# Antibody variants against a gamma-butyrobetaine hydroxylase-like domain

The target was a gamma-butyrobetaine hydroxylase-like N-terminal domain-containing protein from Burkholderiaceae, possibly represented here by a single domain.

Target sequence: MNVPDSVAIDAVSGTLSMRWPDGSAAQLPSAGLRAACLCAGCRKLKLDGLWSLSRADVKLLDARPTGYGLQLVFDDGHERGIFPWVYLERMAKGELD

Its site combined loops (L38, T66 to Y68, E79 and R80), strands (including S6, V7, I82 and P84) and helices (including R43, W85, Y87 and R90). The binder was an antibody Fv.

Starting design: VH: QVQLVQSGAEVKKPGSSVKVSCKASGYTSDNYFDSWVRQAPGQGLEYLGYILPEFDSTNYNEKFKGRVTITADKSTSTAYMELSSLRSEDTAVYYCARLEVDGGGDPTTFVWGQGTMVTVSS VL: DVVMTQSPLSLPVTLGQPASISCRSSQSLLNSVSEPDQNWFQQRPGQSPRRLIYKVSNRDSGVPDRFSGSGSGTDFTLKISRVEAEDVGVYYCMQIEGDLFTFGQGTKLEIK

Predicted starting complex, target first:
């Protein structure tokens, strides 16, 4: 079970902070999270070669829990991405291709 | 609309293994789980585990850990569930089910395959 | 560790009458930031399950509005405002917490 026992957003830095029961922790920057969105719209743009970050200073506004991950809300109006807990954990470990 | 089609029914002897396939079509997202659930005759639904194919990440129900292996082949859009050391109580219909996750108020997709009957008898 | 308990397990209903199925989860023993993603599934005789309700109260695509879900905490309810013949089957509650799926025992709805 890879569900964190705490999640927070630093409003100034736009960083998502997570801590797991085993004591491990991670901080993920907003722009990195925005670029990692796997929603259908973002996937289509990436496959078509049209993806780009909306703004370099995009900020994470909210993280809304679900049973299997977090819905992340960004200040560019994007909120379609749900990030599964396993995906967030792999991002935290730097294990994404 | 995603569709899941499973391999055909199997009859197995105790102590052997079975591998059930689940082929997907209509895929639109990298963000999904392919889950496996079984249903013994006249019984309820029992979760076996999942794979998140984009990350080759698996998790198994502790009851089946050590006997179940879930894999995926992204090039053929096919997931597999293998159950080893079969016993008569493993006789069940085995389902694959896909949970596609997408935010923004759109409903997530949760679809099931048609089921694969596995009968374990001597 | 999480147990989902349904009531009743057998539910005979007269056509056109309402039906109500309860589901109770055990208290969560996990230190978790996630909220349970509580779902309802219908399995008609001889068919694969089909999701009716996700996240407690949202109807899945194509599900008639006579189906509704409600609840909070550990107590959840599926209601059918007017039972039709096509509603015969077994209904399962299910909770997703993290990567763990937990099903209730099922409630068999039949026409009396």
């Amino acid at each position: 079970m890879n569900v964190p026992d705490s999640v927070a957003i630093d409003a100034v830095s736009g960083t998502l902070s997570m801590r797991w029961p085993d004591g491990s922790a991670a901080q993920l920057p907003s722009a990195g999270l925005r670029a990692a969105c796997l929603c259908a719209g973002c996937r289509k743009l990436k496959l078509d070669g049209l993806w780009s970050l909306s703004r370099a200073d995009v900020k994470l506004l909210d993280a809304r829990p679900t049973g299997y991950g977090l819905q992340l809300v960004f200040d560019d109006g994007h909120e379609r991405g749900i990030f599964p807990w396993v995906y967030l954990e792999r991002m935290a470990k730097g294990e994404l291709d | 609309q995603v569709q899941l089609v499973q391999s055909g029914a199997e009859v197995k002897k105790p102590g052997s293994s079975v591998k059930v396939s689940c082929k997907a079509s209509g895929y639109t997202s990298d963000n999904y789980f392919d889950s496996w659930v079984r249903q013994a005759p006249g019984q309820g639904l029992e979760y076996l585990g999942y794979i998140l194919p984009e990350f080759d990440s698996t998790n198994y129900n502790e009851k089946f850990k050590g006997r179940v292996t879930i894999t995926a082949d992204k090039s053929t859009s096919t997931a597999y569930m293998e159950l080893s050391s079969l016993r008569s109580e493993d006789t069940a219909v085995y389902y694959c089910a896909r949970l596609e996750v997408d935010g923004g108020g759109d409903p997530t997709t949760f679809v099931w395959g048609q089921g694969t009957m596995v009968t374990v008898s001597s | 560790d999480v147990v989902m308990t349904q009531s009743p397990l057998s539910l005979p209903v007269t056509l056109g009458q309402p039906a109500s199925i309860s589901c109770r989860s055990s208290q969560s023993l996990l230190n978790s930031v996630s909220e349970p993603d509580q779902n309802w599934f219908q399995q008609r005789p001889g068919q694969s399950p089909r999701r009716l309700i996700y996240k407690v109260s949202n109807r899945d695509s194509g599900v008639p509005d006579r189906f509704s879900g409600s609840g909070s905490g550990t107590d959840f309810t599926l209601k059918i405002s007017r039972v039709e013949a096509e509603d015969v089957g077994v209904y399962y509650c299910m909770q997703i917490e993290g990567d763990l799926f937990t099903f209730g025992q099922g409630t068999k709805l039949e026409i009396k």

Binder residues are marked VH or VL, and unmarked residues belong to the target. Numbering is sequential along each chain and follows no antibody scheme. All structures and binding outcomes were computed, and none was checked by experiment. Each variant was built on and compared with the current lead, initially the starting design.

## VH Y27→T + VH D30→N

In the first VH loop, VH Y27 grazed R43, while VH D30 lay against L38 and R43 and formed a salt bridge with the latter. With both replaced, predicted binding was unaffected.

VH T27 made no lasting contact, VH N30 hydrogen-bonded to R43, and VH L52 reached P84. These new contacts may have offset the lost charge pair. The replacements were not kept.

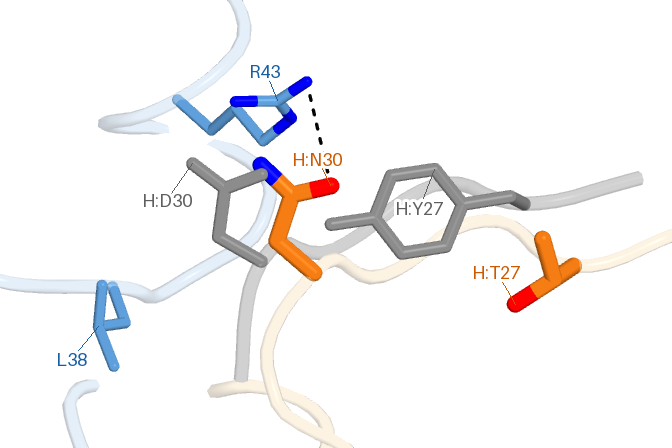
VH Y27→T + VH D30→N near L38 and R43, with old side chains in gray, new ones in orange and target residues in blue. Only one of the repeated predictions is pictured each time, with dashes for its possible hydrogen bonds; the text goes by what most predictions agree on, which may be fewer bonds.

## VH N59→F

VH N59, in the second VH loop, only brushed M1. The modelled consequence of phenylalanine for complex formation was no appreciable difference. The ring found no stable partner, suggesting a peripheral position, although VH G104 gained a backbone hydrogen bond with R80. The current lead stayed.

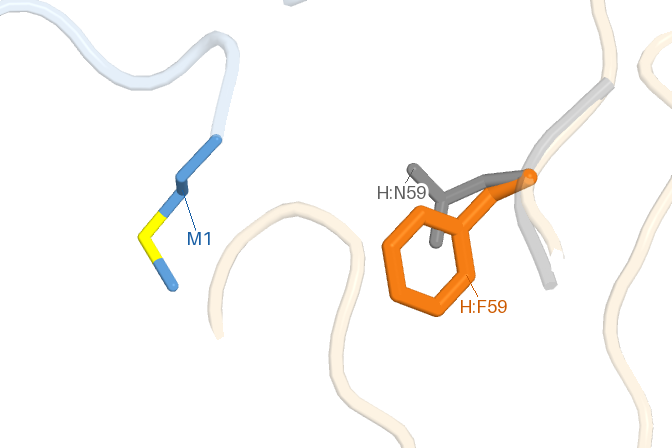
VH N59→F beside target M1.

## VH S57→I + VL S34→Y

VH S57, in the second VH loop, lightly touched V86 and R90, and VL S34, in the first VL loop, rested on W85. This variant's predicted affinity probably stayed level with the current lead.

VH I57 packed against V86, Y87 and R90, and VL Y34 spread over V3, P65, T66, G67 and W85. Meanwhile, VH D30 switched its salt bridge from R43 to R80, and VH N31 left L38 for R80 and I82. That rearrangement may have cancelled the benefit of added packing. Neither replacement was retained.

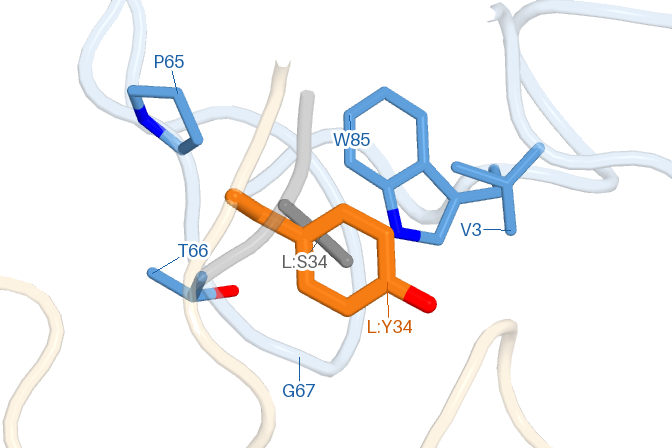
VL S34→Y among target V3, P65, T66, G67 and W85.

## VL E35→S

VL E35, in the first VL loop, shared a backbone hydrogen bond with G67. Against the current lead, serine kept computed affinity at baseline. It preserved that bond and added another to the backbone of T66, so the main chain appeared to matter more here than the side chain. It was not adopted.

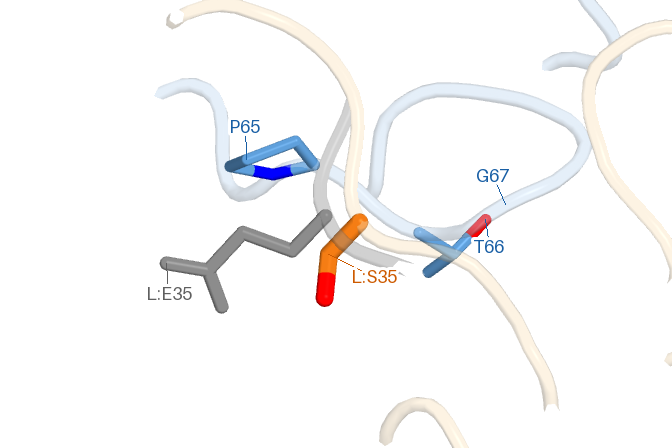
VL E35→S alongside target P65, T66 and G67.

## VH F33→R

VH F33, in the first VH loop, sat against P84. After its replacement by arginine, the Fv was predicted to bind more loosely. No reliable bound arrangement emerged, leaving the new contacts unknown. A charged side chain plausibly suited this nonpolar surface less well, and phenylalanine stayed.

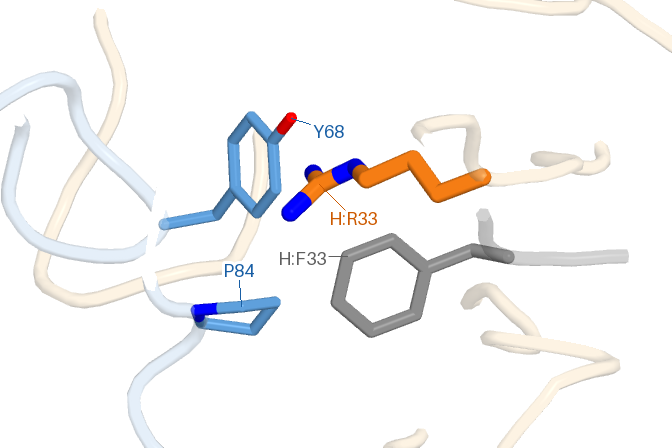
VH F33→R with target Y68 and P84.

## VH G103→T

VH G103, in the third VH loop, made a backbone hydrogen bond with R80. If tested, the threonine variant would be expected to come out level with the current lead. VH T103 had no persistent contact, suggesting that this particular bond was dispensable. Glycine remained.

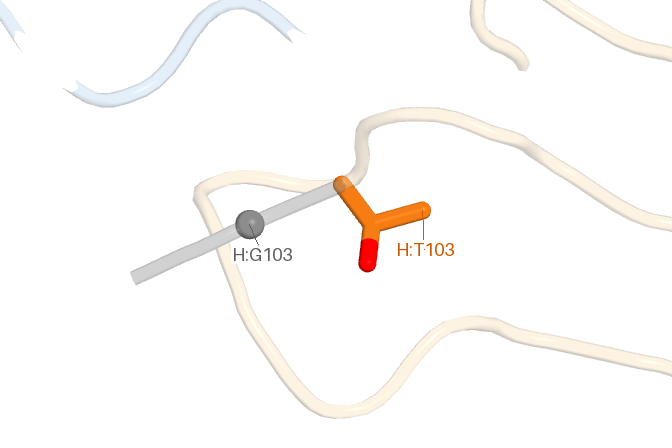
VH G103→T, with the old binder laid onto the new pose and no target residue near enough to draw.

## VH N31→L + VL E97→L

VH N31, in the first VH loop, contacted L38 and P84 and hydrogen-bonded to the backbone of I82. VL E97, in the third VL loop, skimmed G67. With leucine at both positions, predicted binding improved, and this variant became the current lead.

VH L31 kept L38 and P84 without the hydrogen bond, while VL L97 still only skimmed G67. VH F33 lost contact with P84, and VH F55 with target L96. A better nonpolar match or the removal of a charge could have helped, but neither replacement was tried alone.

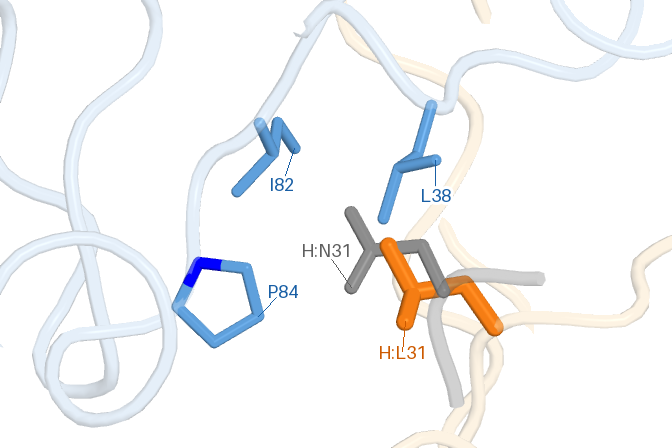
VH N31→L near target L38, I82 and P84.

## VH E54→L

In the current lead, VH E54 of the second VH loop formed a salt bridge with R43. The computed consequence of leucine was a gain in binding, and it was carried forward.

VH L54 settled against L38 instead. Exposed salt bridges compete with water and often contribute little, so covering a hydrophobic side chain was plausibly worth more.

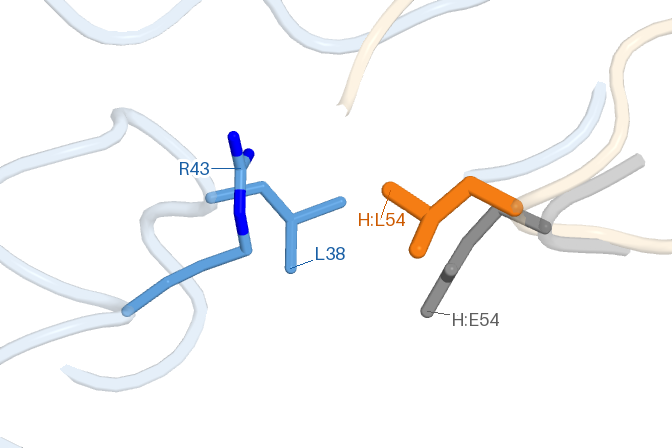
VH E54→L with target L38 and R43.

## VH G104→V

VH G104, in the third VH loop, was bonded backbone to backbone with R80 in the current lead. The valine variant's predicted affinity probably sank far below that lead, and it was dropped.

VH V104 kept the hydrogen bond and added packing with Q71, R80 and I82, so the contacts did not explain the loss. The loop may have needed a backbone shape that only glycine adopts easily.

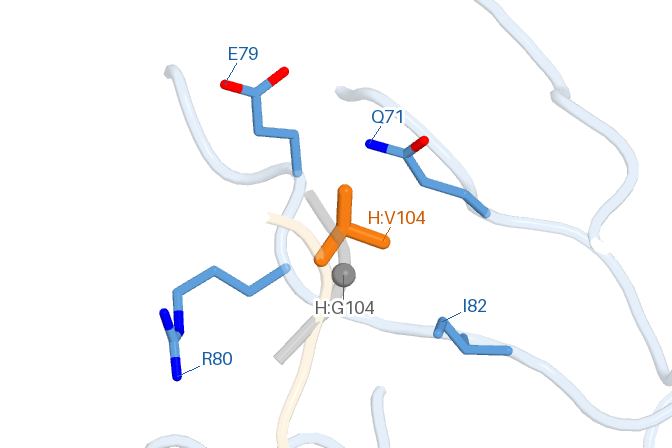
VH G104→V among target Q71, E79, R80 and I82.

## VL N31→E

VL N31, in the first VL loop, leaned on V3 and hydrogen-bonded to the backbone of P4. Relative to the current lead, glutamate lowered modelled affinity. VL E31 held neither contact. Unlike asparagine, its charged side chain cannot donate a hydrogen bond to a carbonyl, which likely contributed. Asparagine was retained.

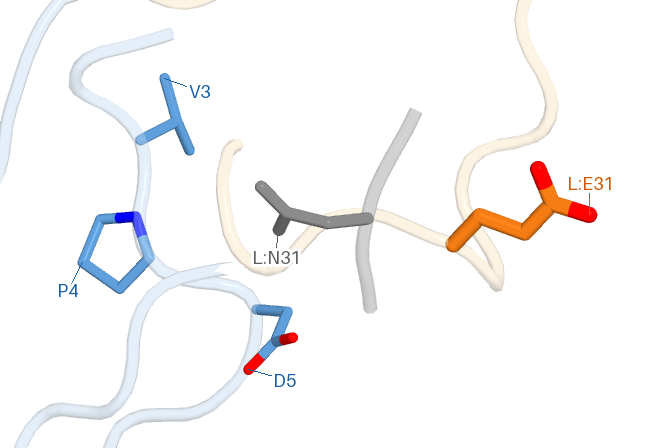
VL N31→E beside target V3, P4 and D5.

## VH S29→D

VH S29, in the first VH loop, had no consistent target partner. After the change to aspartate, the Fv was expected to bind more loosely, so serine stayed. VH D29 merely grazed A40 and formed no salt bridge with R43. The contacts offered no clear reason for the decline.

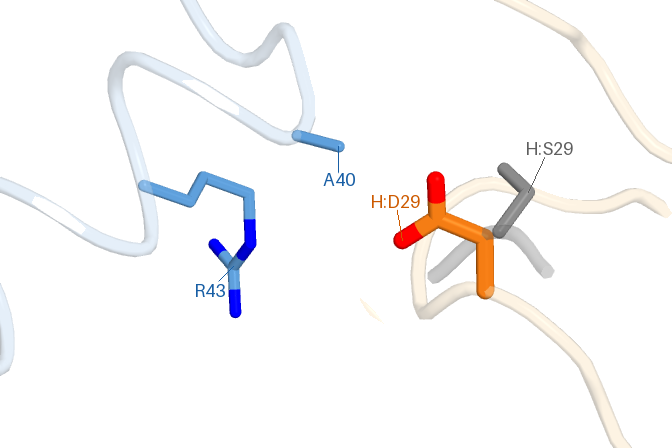
VH S29→D near target A40 and R43.

## VH G104→F + VL D37→N

VH G104 held the backbone of R80, while VL D37, in the first VL loop, lay at the fringe of T66, G67 and Y68. If tested, this pair would be expected to finish far behind the current lead.

The complex could not be modelled with confidence, and the pair was discarded. Losing glycine was a plausible cause given the valine result, but the effect of VL D37→N could not be separated.

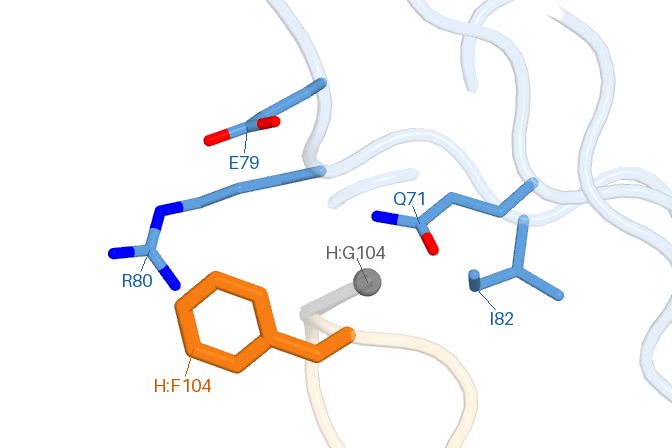
VH G104→F with target Q71, E79, R80 and I82.

## VH V101→S

VH V101, in the third VH loop, nestled against Y68 and I82. With serine there, predicted binding suffered greatly.

VH S101 scarcely reached either residue, and the salt bridge between VH D106 and R80 disappeared. The small polar side chain probably gave up hydrophobic packing that also steadied the loop. The variant was set aside.

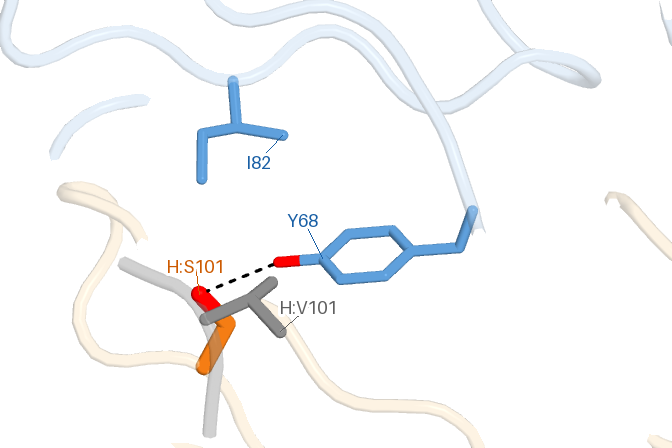
VH V101→S beside target Y68 and I82.

## VH G104→N

This variant put a polar amide at VH G104, the backbone partner of R80. The modelled consequence for complex formation was a large loss, and the current lead stood.

VH N104 made no sustained contact, and the salt bridges from VH D30 to R43 and VH D106 to R80 both broke. New packing of VH L54 with R43, VH P107 with Y68 and VL S34 with V3 did not compensate. Since polar and nonpolar replacements fared alike, the position seemed to need glycine's small size or flexibility.

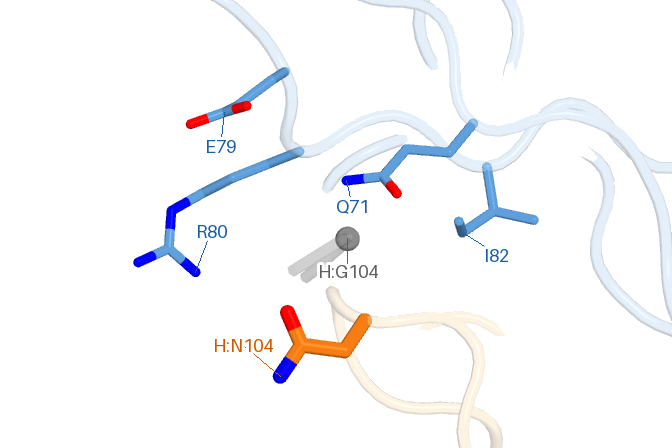
VH G104→N among target Q71, E79, R80 and I82.

## VL V33→R

VL V33, in the first VL loop, lay along P4, D5, S6 and V7. With the current lead as baseline, arginine reduced predicted affinity and was not kept.

VL R33 found no stable contact, although VH L31 gained L38, VL L30 gained P65 and VL D37 gained G67. The long, charged side chain probably could not reproduce valine's compact fit against the strand.

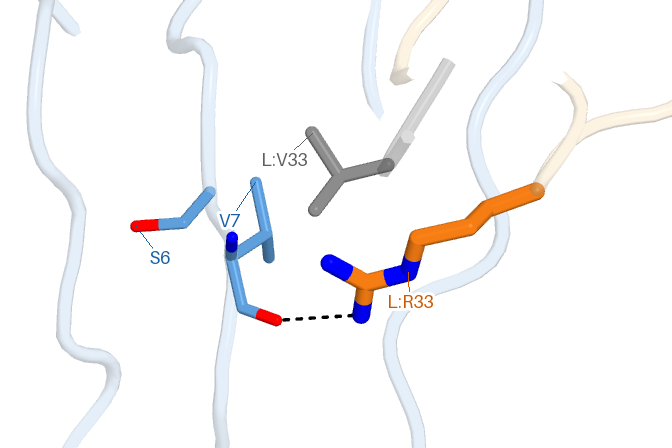
VL V33→R near target S6 and V7, with the old binder laid onto the new pose.

## VH S57→R

VH S57 had only marginal contact with V86 and R90. After replacement by arginine, the Fv was predicted to bind less tightly, and serine remained.

VH R57 just brushed N2 and V86. Isoleucine had been tolerated here as part of a pair, so positive charge near R90 was a likelier problem than bulk alone.

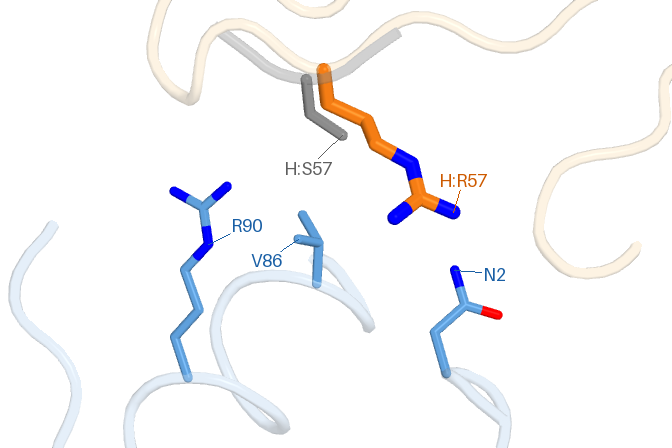
VH S57→R with target N2, V86 and R90.

## VH V101→I

Isoleucine added one carbon at VH V101, which sat against Y68 and I82. If tested, this variant would be expected to come out ahead of the current lead, and it was adopted.

VH I101 retained packing with Y68 but not I82, and VL D37 also closed onto Y68. Better enclosure of that ring may explain the gain, consistent with the loss predicted for serine.

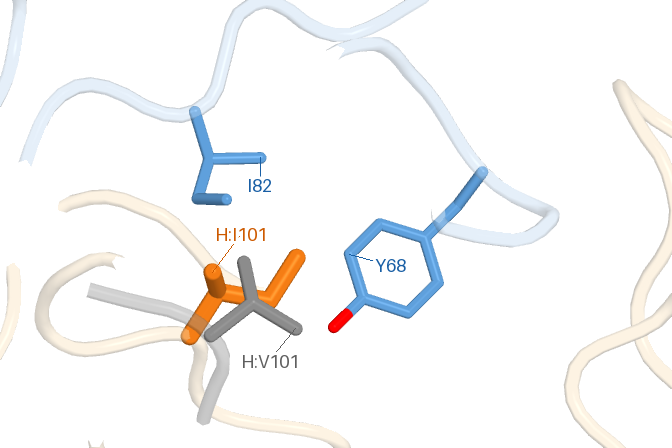
VH V101→I beside target Y68 and I82.

## VH N31→L + VH E54→L + VH V101→I + VL E97→L

The best design overall carried these four replacements. It was predicted to bind far better than the start, with a confidently modelled interface.

Final design: VH: QVQLVQSGAEVKKPGSSVKVSCKASGYTSDLYFDSWVRQAPGQGLEYLGYILPLFDSTNYNEKFKGRVTITADKSTSTAYMELSSLRSEDTAVYYCARLEIDGGGDPTTFVWGQGTMVTVSS VL: DVVMTQSPLSLPVTLGQPASISCRSSQSLLNSVSEPDQNWFQQRPGQSPRRLIYKVSNRDSGVPDRFSGSGSGTDFTLKISRVEAEDVGVYYCMQILGDLFTFGQGTKLEIK

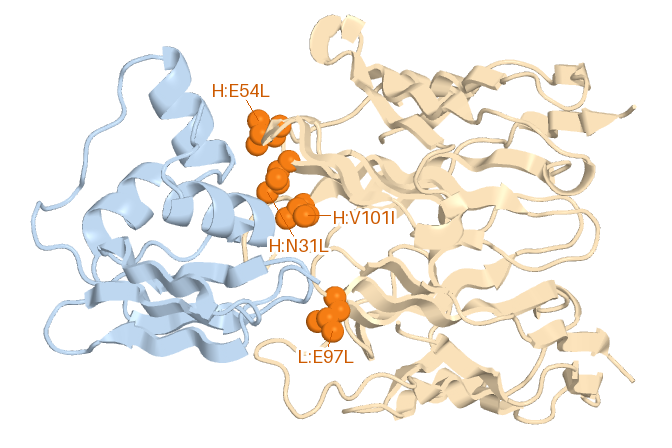
The whole final complex, with the target in pale blue, the binder in pale orange and side chains that differ from the start as orange spheres.

## What this target wants from a binder

The predictions favored mostly nonpolar cover over two areas. In the final model, Y68 was surrounded by VH F33, VH L99, VH I101 and VL I96, together with VL D37. VH L31 and VH L52 covered P84, while VH F55 met L38 and Y87. VH L54 was also preferred to glutamate, although its L38 contact did not persist in the final model.

Around these areas, VH G104 and VL G98 made backbone hydrogen bonds with R80 and G67, respectively. VH D106 paired with R80 and VH D30 with R43, though the latter charge appeared replaceable. At the target's N-terminal end, the predictions favored compact VL V33 and the amide of VL N31, while VL L97, VL D99 and VL L100 covered M1 to V3.

The largest predicted losses came from variants that replaced VH G104 or put serine at VH position 101. New charges at VH positions 29, 33 and 57 and VL positions 31 and 33 were also disfavored. Extra contacts alone did not ensure a gain. Overall, the predictions favored medium-sized hydrophobic side chains facing nonpolar surface, with glycine preserved at VH position 104.